Substitutions in a minibinder against an archaeal MobA-like NTP transferase domain

The starting design was a 73-residue helical minibinder, modelled with its second and third helices against a MobA-like NTP transferase domain-containing protein from Archaea.

Target sequence: MNQEQKALETEHRAWLMVKGCSAVVLAAGASVRLGQPKALVPVADTTLVGLAVRRLIAAGCSPVYVVTRQSLQFEVMLQCEGATVVVNKDPEQGRTGTLQQGLMAAMGDTGRLPRRLIIAPVDRPGWDVTHVRQLLSQSTTSTLSCNGKPGHPLILHSPDVETVLAAAPETPLRDLIAPAYVEVNAPHLSLNIDTQEDLTLLASIDFEVQF

Starting binder sequence: MTVEEKVQKVVDYLAERDPDLGQFIKELLEQLIRRSSAGPERKAEYARSLIRTAVFNDGFIPDAELIRLIEAI

Here is the predicted structure of the unmutated complex.
């Protein structure tokens, strides 16, 4: 193999590594207690789902899938430039079922099951691009941790990808995988947007500085 | 032909086959154009992606003509 062919293969492998790490945003929650869908909660100049997509793209994830419910499809599609929106028609099965829909979309797009995948729940915005880059450097299923407490996003690596796809959609992810912890400086990693009080806390955080 | 005109061909094709999907696509892309300052090539790429997604999520099984119309945007 000559130098020119080796250089092309190296460049192709580098391109694939950047383009080959898929991400799934879990955005199918109904969020009845908030009186509005979590995915569409305003934050800075966008929404929670728009922020998640923007950050994942900036971290080098491609493709990015957003899995949502039928009733949110139109508005979520408008918020998620650069991402593919997938409808989970049975979102009440839980997060594993929602994630399985994202995996099936990724497999349909590329013709193969991804060997690794970033998973980002829309209601946990307390991370930034640098944290995802740290996950992307991991070779095993790993999740972010702050002060020894695990959070999200996480990166899923085969064979855990296959295990998740094969599981019953109602089985909690914690029963299927045991991620290694990646300790990061993320003081809001535990933030989970579920109630009106959480919206007040969200408004007090300057996410633009964290970029 | 503009991205809007090409999208209308998809909408027209769907009008007698799945008119609700056609209307969904029309409204979605009208709002895309309203919100976007991107050049025509990037708009066309995004429109194709959005339309493929909407067709898939609807469960409509595309035939060769619909695929051709979408890919021609």
């Amino acid at each position: 193999m000559n130098q020119e062919q080796k250089a092309l293969e190296t460049e192709h492998r580098a391109w694939l590594m950047v383009k080959g790490c898929s991400a799934v945003v879990l955005a199918a929650g109904a969020s009845v207690r908030l009186g509005q869908p979590k995915a569409l909660v305003p934050v800075a100049d966008t929404t929670l789902v728009g922020l998640a997509v923007r950050r994942l793209i900036a971290a080098g994830c491609s493709p990015v899938y957003v899995v949502t419910r039928q009733s949110l499809q139109f508005e979520v599609m408008l918020q998620c430039e650069g991402a593919t929106v997938v409808v989970n028609k049975d979102p009440e099965q839980g997060r594993t079922g929602t994630l399985q829909q994202g995996l099936m979309a990724a497999m349909g797009d590329t013709g193969r099951l991804p060997r690794r995948l970033i998973i980002a729940p829309v209601d946990r915005p307390g991370w930034d691009v640098t944290h995802v880059r740290q996950l992307l450097s991991q070779s095993t299923t790993s999740t972010l941790s702050c002060n020894g407490k695990p959070g999200h996003p996480l990166i899923l690596h085969s064979p855990d990808v296959e295990t998740v796809l094969a599981a019953a959609p109602e089985t909690p992810l914690r029963d299927l995988i045991a991620p290694a912890y990646v300790e990061v400086n993320a003081p809001h990693l535990s933030l989970n947007i579920d109630t009106q009080e959480d919206l007040t806390l969200l408004a007090s955080i300057d996410f633009e500085v964290q970029f | 032909m503009t991205v809007e005109e090409k999208v209308q061909k998809v909408v027209d094709y769907l009008a007698e086959r799945d008119p609700d999907l056609g209307q969904f696509i029309k409204e979605l892309l009208e709002q895309l154009i309203r919100r976007s300052s991107a050049g025509p090539e990037r708009k066309a790429e995004y429109a194709r992606s959005l339309i493929r997604t909407a067709v898939f999520n609807d469960g409509f099984i595309p035939d060769a003509e619909l695929i051709r119309l979408i890919e021609a945007i």

On binder helix 2, F24, E27, L28, Q31 and R35 covered a largely hydrophobic patch of target helix formed by Q73, F74, M77 and L78. On helix 3, L50 and T53 met target M77, while Y46 hydrogen-bonded to the target backbone at loop residue E81, and N57 did so at strand residues V85 and V87.

All structures and binding effects here are computed estimates, unconfirmed by experiment. Each variant was compared with the parent sequence, meaning the best design up to that point.

The first variant combined L28M and Q31F on binder helix 2, and it underperformed in silico. Both original residues had rested against target F74 and L78, with L28 also reaching M77. The variant could not be placed reliably, so neither the new contacts nor the share of each substitution could be determined.

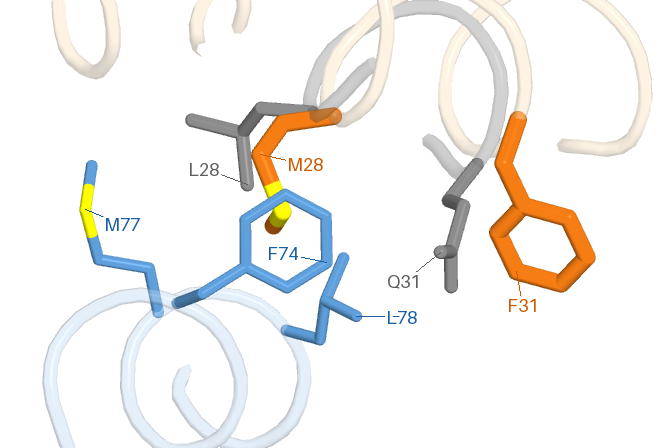
Binder substitutions L28M and Q31F overlaid on the parent pose near target F74, M77 and L78, with old side chains gray, new ones orange and target residues blue. Only one of the repeated predictions is pictured each time, with dashes for its possible hydrogen bonds; the description keeps to bonds found in a majority of the models.

With T53R on helix 3, computed binding went down. The threonine had sat against target M77 and V85, where helix and strand lie together. No dependable pose emerged for the variant, but a long, charged side chain may be hard to accommodate beside these nonpolar residues.

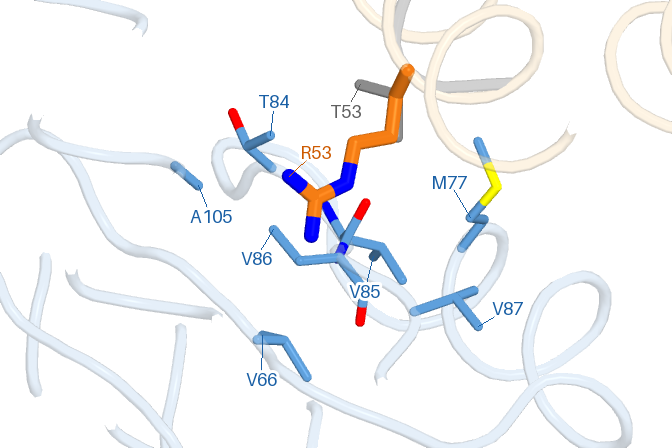
T53R overlaid on the parent pose, with target M77 and the strand from T84 to V87.

The pairing of L28F with Y46L was disfavored by the calculation. Binder L28 had occupied the hydrophobic patch, and Y46 had bonded to the backbone of target E81. Phenylalanine needs more room, and a leucine side chain cannot hydrogen-bond, so either might have contributed. The variant's placement was too uncertain to tell.

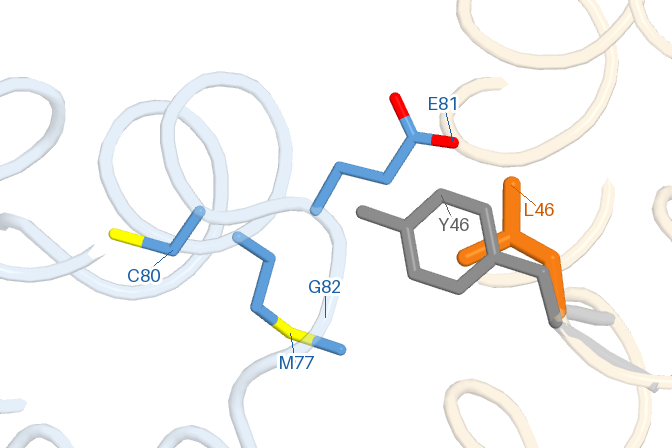
Y46L overlaid on the parent pose beside target M77, C80, E81 and G82.

F24N and R35E, both on helix 2, were together predicted to be damaging. Binder F24 had covered target Q73, F74 and M77, and R35 had leaned on L78. Without a trustworthy pose, the loss of aromatic surface and the reversal of charge both remained plausible causes.

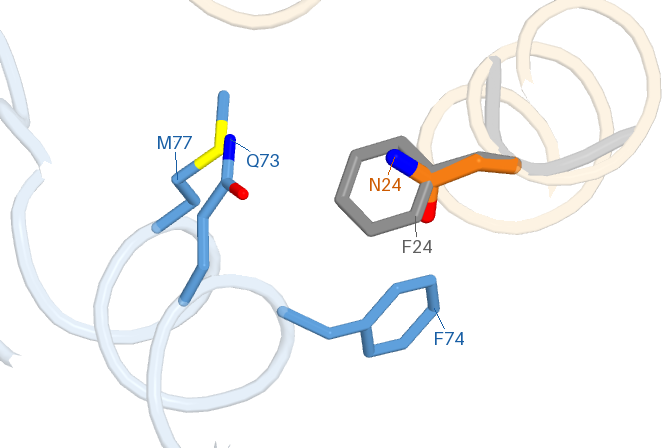
F24N superimposed on the parent pose, with target Q73, F74 and M77.

E27W alone underperformed the parent sequence in silico. This helix 2 glutamate had lain against target F74. An indole might seem a natural partner for that ring, but the calculation found no convincing arrangement for the complex, leaving the loss unexplained.

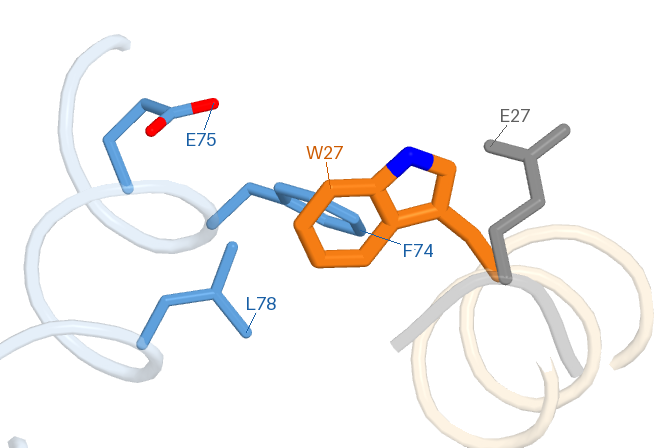
E27W superimposed on the parent pose near target F74, E75 and L78.

When R35Q was combined with T53I, computed binding fell, and the starting design remained the parent sequence. Binder R35 had touched target L78, and T53 had touched M77 and V85. The substitutions removed a positive charge and a hydroxyl, but the pose was uncertain and their effects could not be separated.

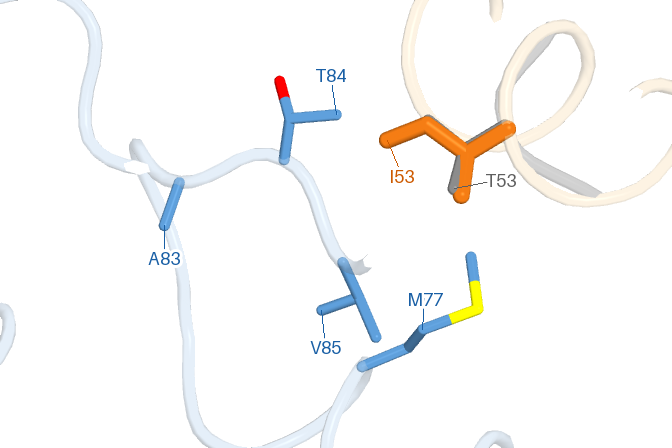
T53I overlaid on the parent pose, with target M77, A83, T84 and V85.

F56R, on helix 3, was predicted to be advantageous. The phenylalanine had made no consistent contact with the target, whereas the arginine formed a salt bridge with target D109. The gain probably came from this charge pairing, which extended the interface beyond the hydrophobic patch. F56R was carried forward.

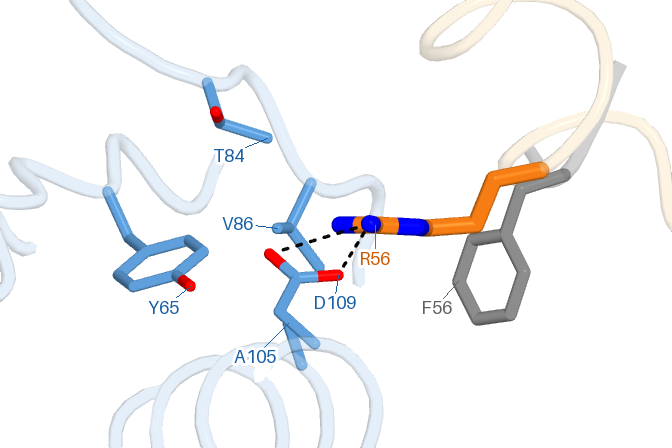
F56R with target Y65, T84, V86, A105 and D109.

With T53Q, computed binding went up sharply. Like threonine, glutamine touched target M77, but it also lay along T84 and hydrogen-bonded to the backbone of V85. Nearby, binder N57 gained a hydrogen bond to target Q73 and, through its own backbone, to K89. A neutral amide with this reach apparently suited the strand edge better than short threonine or charged arginine. T53Q joined the parent sequence.

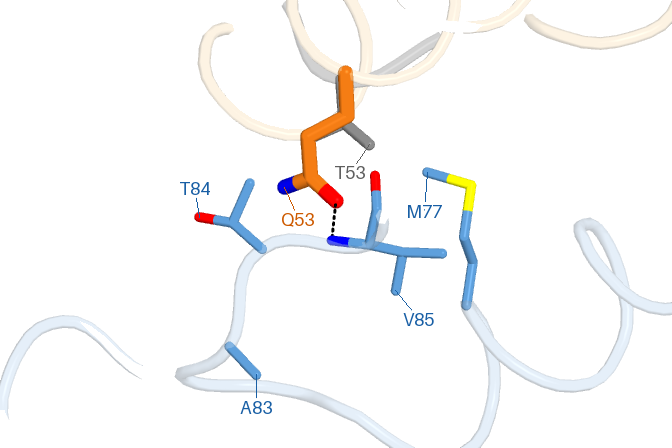
T53Q with target M77, A83, T84 and V85.

A variant carrying E27W and N57F was disfavored by the calculation. The binder adopted a different pose, in which position 27 left target F74 for M107, G111 and R112. Binder F57 lay against target V86, M104 and A105, with its backbone bonded to Q101. Phenylalanine cannot reproduce the asparagine's hydrogen bonds to target Q73, V85 and V87, which may explain the shift, although E27W had also been unfavorable alone.

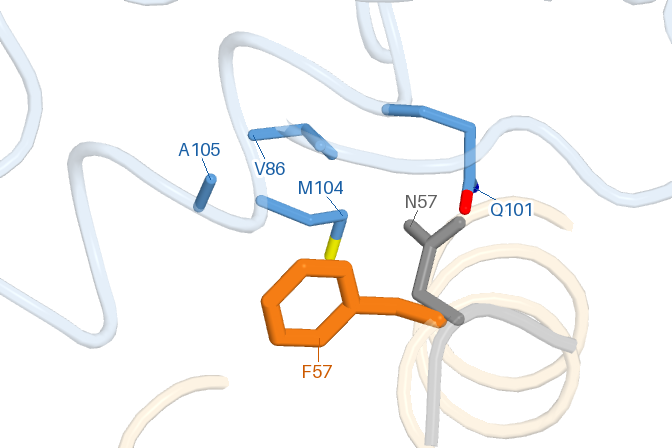
N57F with the old binder overlaid on the new pose, near target V86, Q101, M104 and A105.

Y46R on helix 3 was predicted to be tolerated, leaving binding about the same. In the current parent sequence, the tyrosine simply rested on target E81. Arginine kept that contact and added a hydrogen bond to the backbone of target M77, perhaps offset by the cost of taking a charged group out of water. The substitution was not adopted at this step.

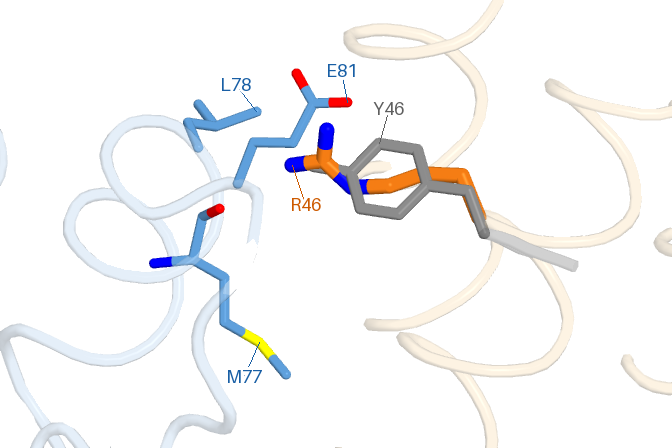
Y46R beside target M77, L78 and E81.

Together, E27W and L32I on helix 2 lowered computed binding. W27 touched target F74 as the glutamate had. Binder L32 had contacted target L78, and isoleucine reached M77 as well, but binder Q31 lost its contact with L78. E27W was the likelier culprit given its earlier result alone, though L32I was not tested separately.

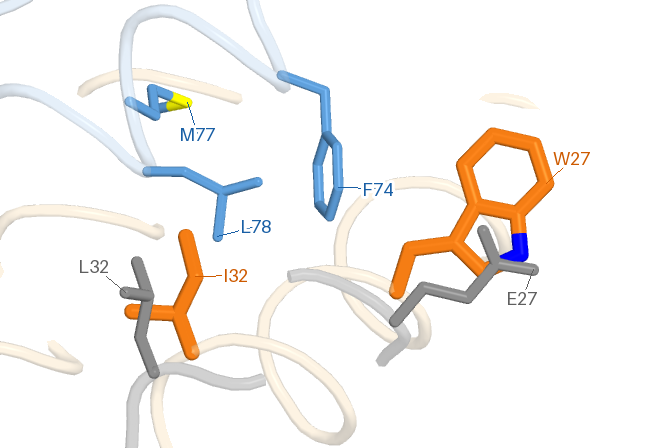
E27W and L32I with target F74, M77 and L78.

The variant with L32Y and Y46R outperformed the parent sequence in silico. R46 again bonded to the backbone of target M77 and lay against E81. Y32 only grazed target L78 and E81, whereas leucine had packed against L78. Since Y46R alone had made little difference, the gain presumably came from the tyrosine or from the combination, but the contacts did not show why. Both substitutions were kept.

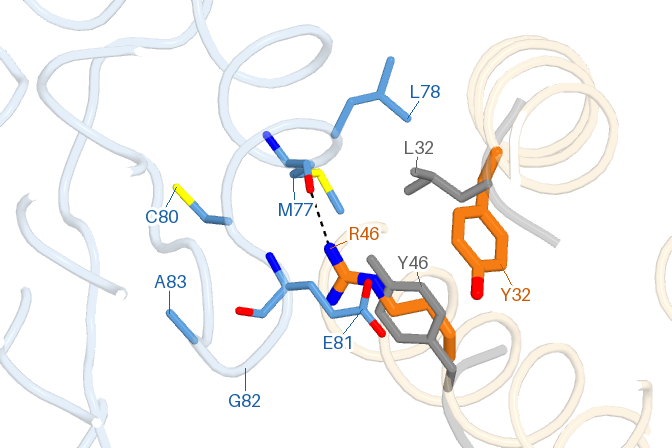
L32Y and Y46R with target M77, L78 and the loop from C80 to A83.

F24W with Q53V was predicted to be severely damaging. Tryptophan covered the same target residues as F24 had. Valine touched target M77 and V85 but could not make glutamine's hydrogen bond to the V85 backbone. Binder N57 also lost its bonds to target Q73 and V87 and its contact with V86, while R56 gained a bond to the backbone of target A105. The pattern suggested a loosened hold on the strand, although a cost from F24W could not be excluded.

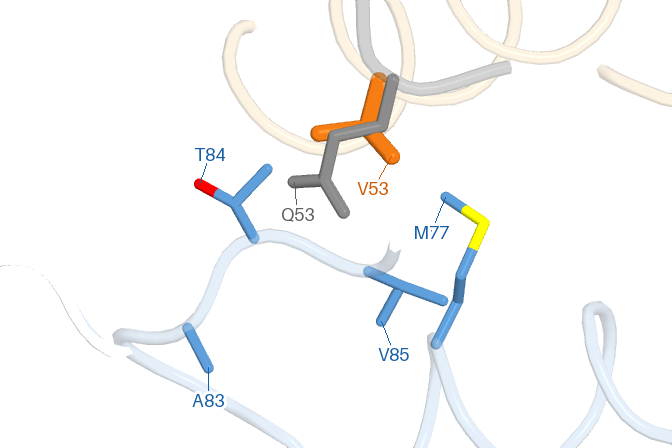
Q53V with target M77, A83, T84 and V85.

Q31E and R46W, introduced together, were favored by the calculation. E31 stayed on target L78 but no longer touched F74. Tryptophan gave up arginine's bond to target M77 and spread across the loop at E81, G82 and A83. Binder Y32 now lay against target E81 and hydrogen-bonded to it, and binder R35 regained contact with L78. A flat ring plausibly suits the backbone exposed around a glycine, though this variant did not separate the substitutions. Both entered the parent sequence.

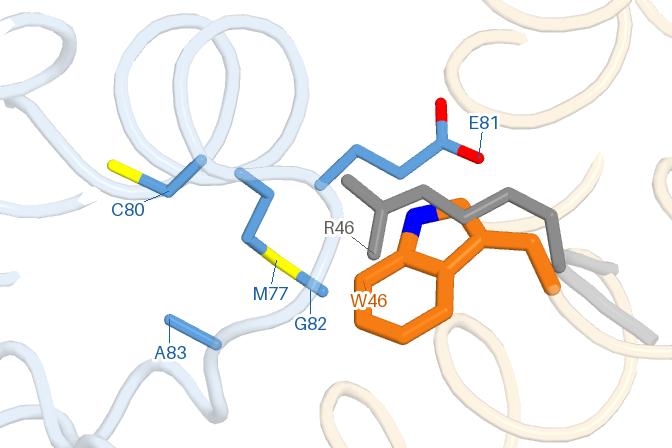
R46W beside target M77, C80, E81, G82 and A83.

L28F on its own sent computed binding down steeply. Leucine had fitted among target F74, M77 and L78, but phenylalanine reached only F74. Along helix 2, E27 lost target F74, E31 lost L78 and Y32 lost its hydrogen bond to E81. The rigid ring probably could not fit the leucine's space and disturbed the seating of the helix.

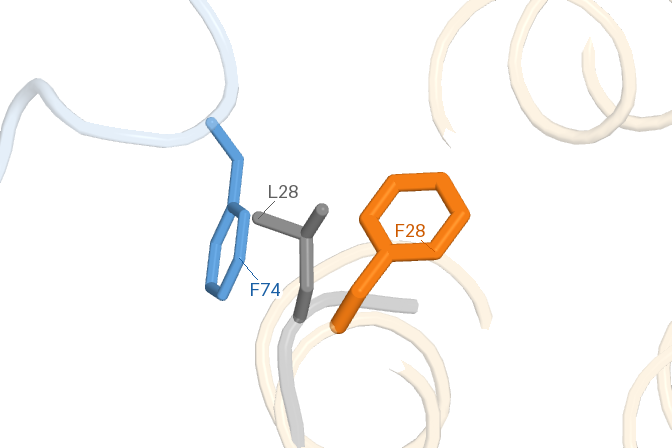
L28F with the old binder overlaid on the new pose, next to target F74.

The combination of L28N and L50K was strongly disfavored by the calculation. These leucines had converged on target M77 from binder helices 2 and 3. No reliable pose was obtained, but an amide and a charge would be expected to fit poorly in this nonpolar center. Their individual costs were not resolved.

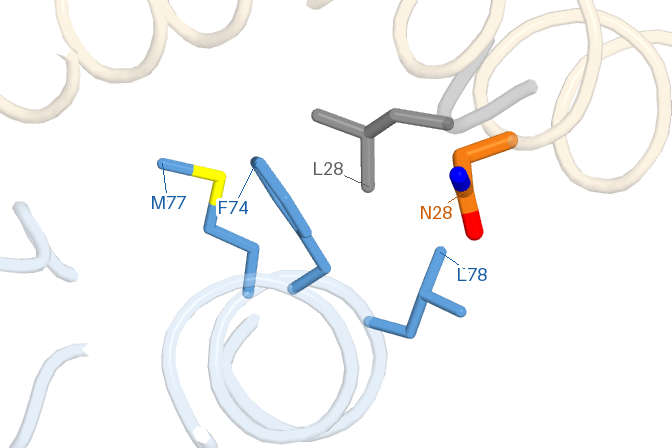
L28N with target F74, M77 and L78.

W46K underperformed in silico. Lysine formed a salt bridge with target E81 but gave up the tryptophan's coverage of G82 and A83. Binder Y32 and R42 also stopped packing against E81, and the Y32 hydrogen bond disappeared. The broad ring therefore seemed worth more than a charge pair here, perhaps partly because it supported neighboring contacts.

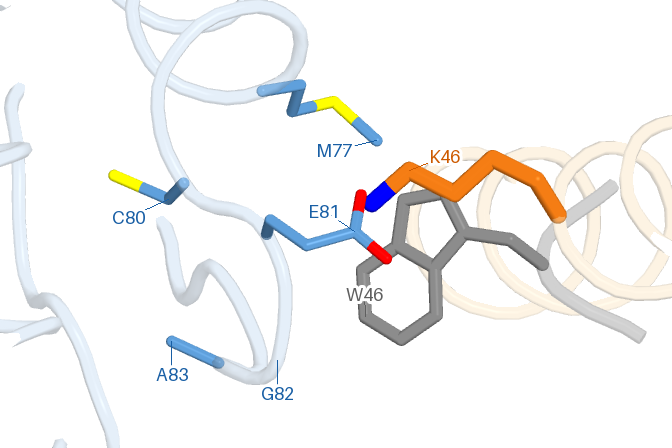
W46K beside target M77, C80, E81, G82 and A83.

The best design overall carried Q31E, L32Y, Y46W, T53Q and F56R. It far outperformed the starting design in silico, and its interface was predicted with confidence.

Final binder sequence: MTVEEKVQKVVDYLAERDPDLGQFIKELLEEYIRRSSAGPERKAEWARSLIRQAVRNDGFIPDAELIRLIEAI

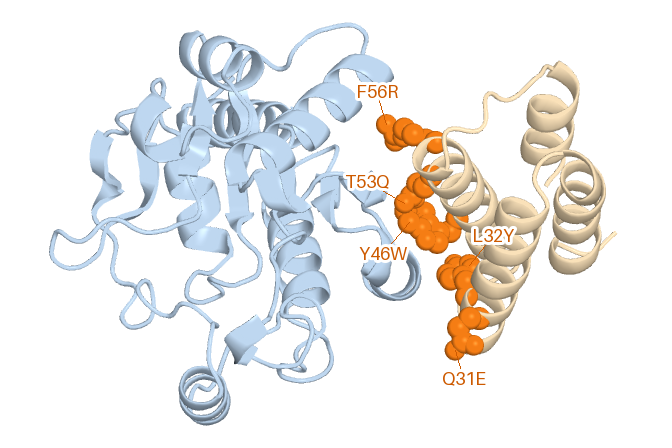
The final complex, with the target in pale blue, the binder in pale orange and the side chains that differ from the start as orange spheres.

Against this target, the predictions favored a closely fitted nonpolar center over F74, M77 and L78, supplied by binder F24, L28 and L50. Leucine was clearly preferred to phenylalanine at position 28. Binder E27, E31 and R35 lined the rim, with R35 also forming a salt bridge to target E75.

Around that center, the predictions favored neutral amides at binder positions 53 and 57, glutamine and asparagine respectively, to hydrogen-bond with the target backbone at V85 and V87. They also favored arginine at 56, opposite target D109. The target loop from E81 to A83 was best matched by tryptophan at 46, with binder Y32 and R42 engaging E81.

The calculations argued against phenylalanine at 28, tryptophan at 27, arginine at 53 and lysine in place of W46. Variants with paired substitutions also cautioned, less directly, against polar residues at 24, 28 and 50 and nonpolar ones at 53 and 57.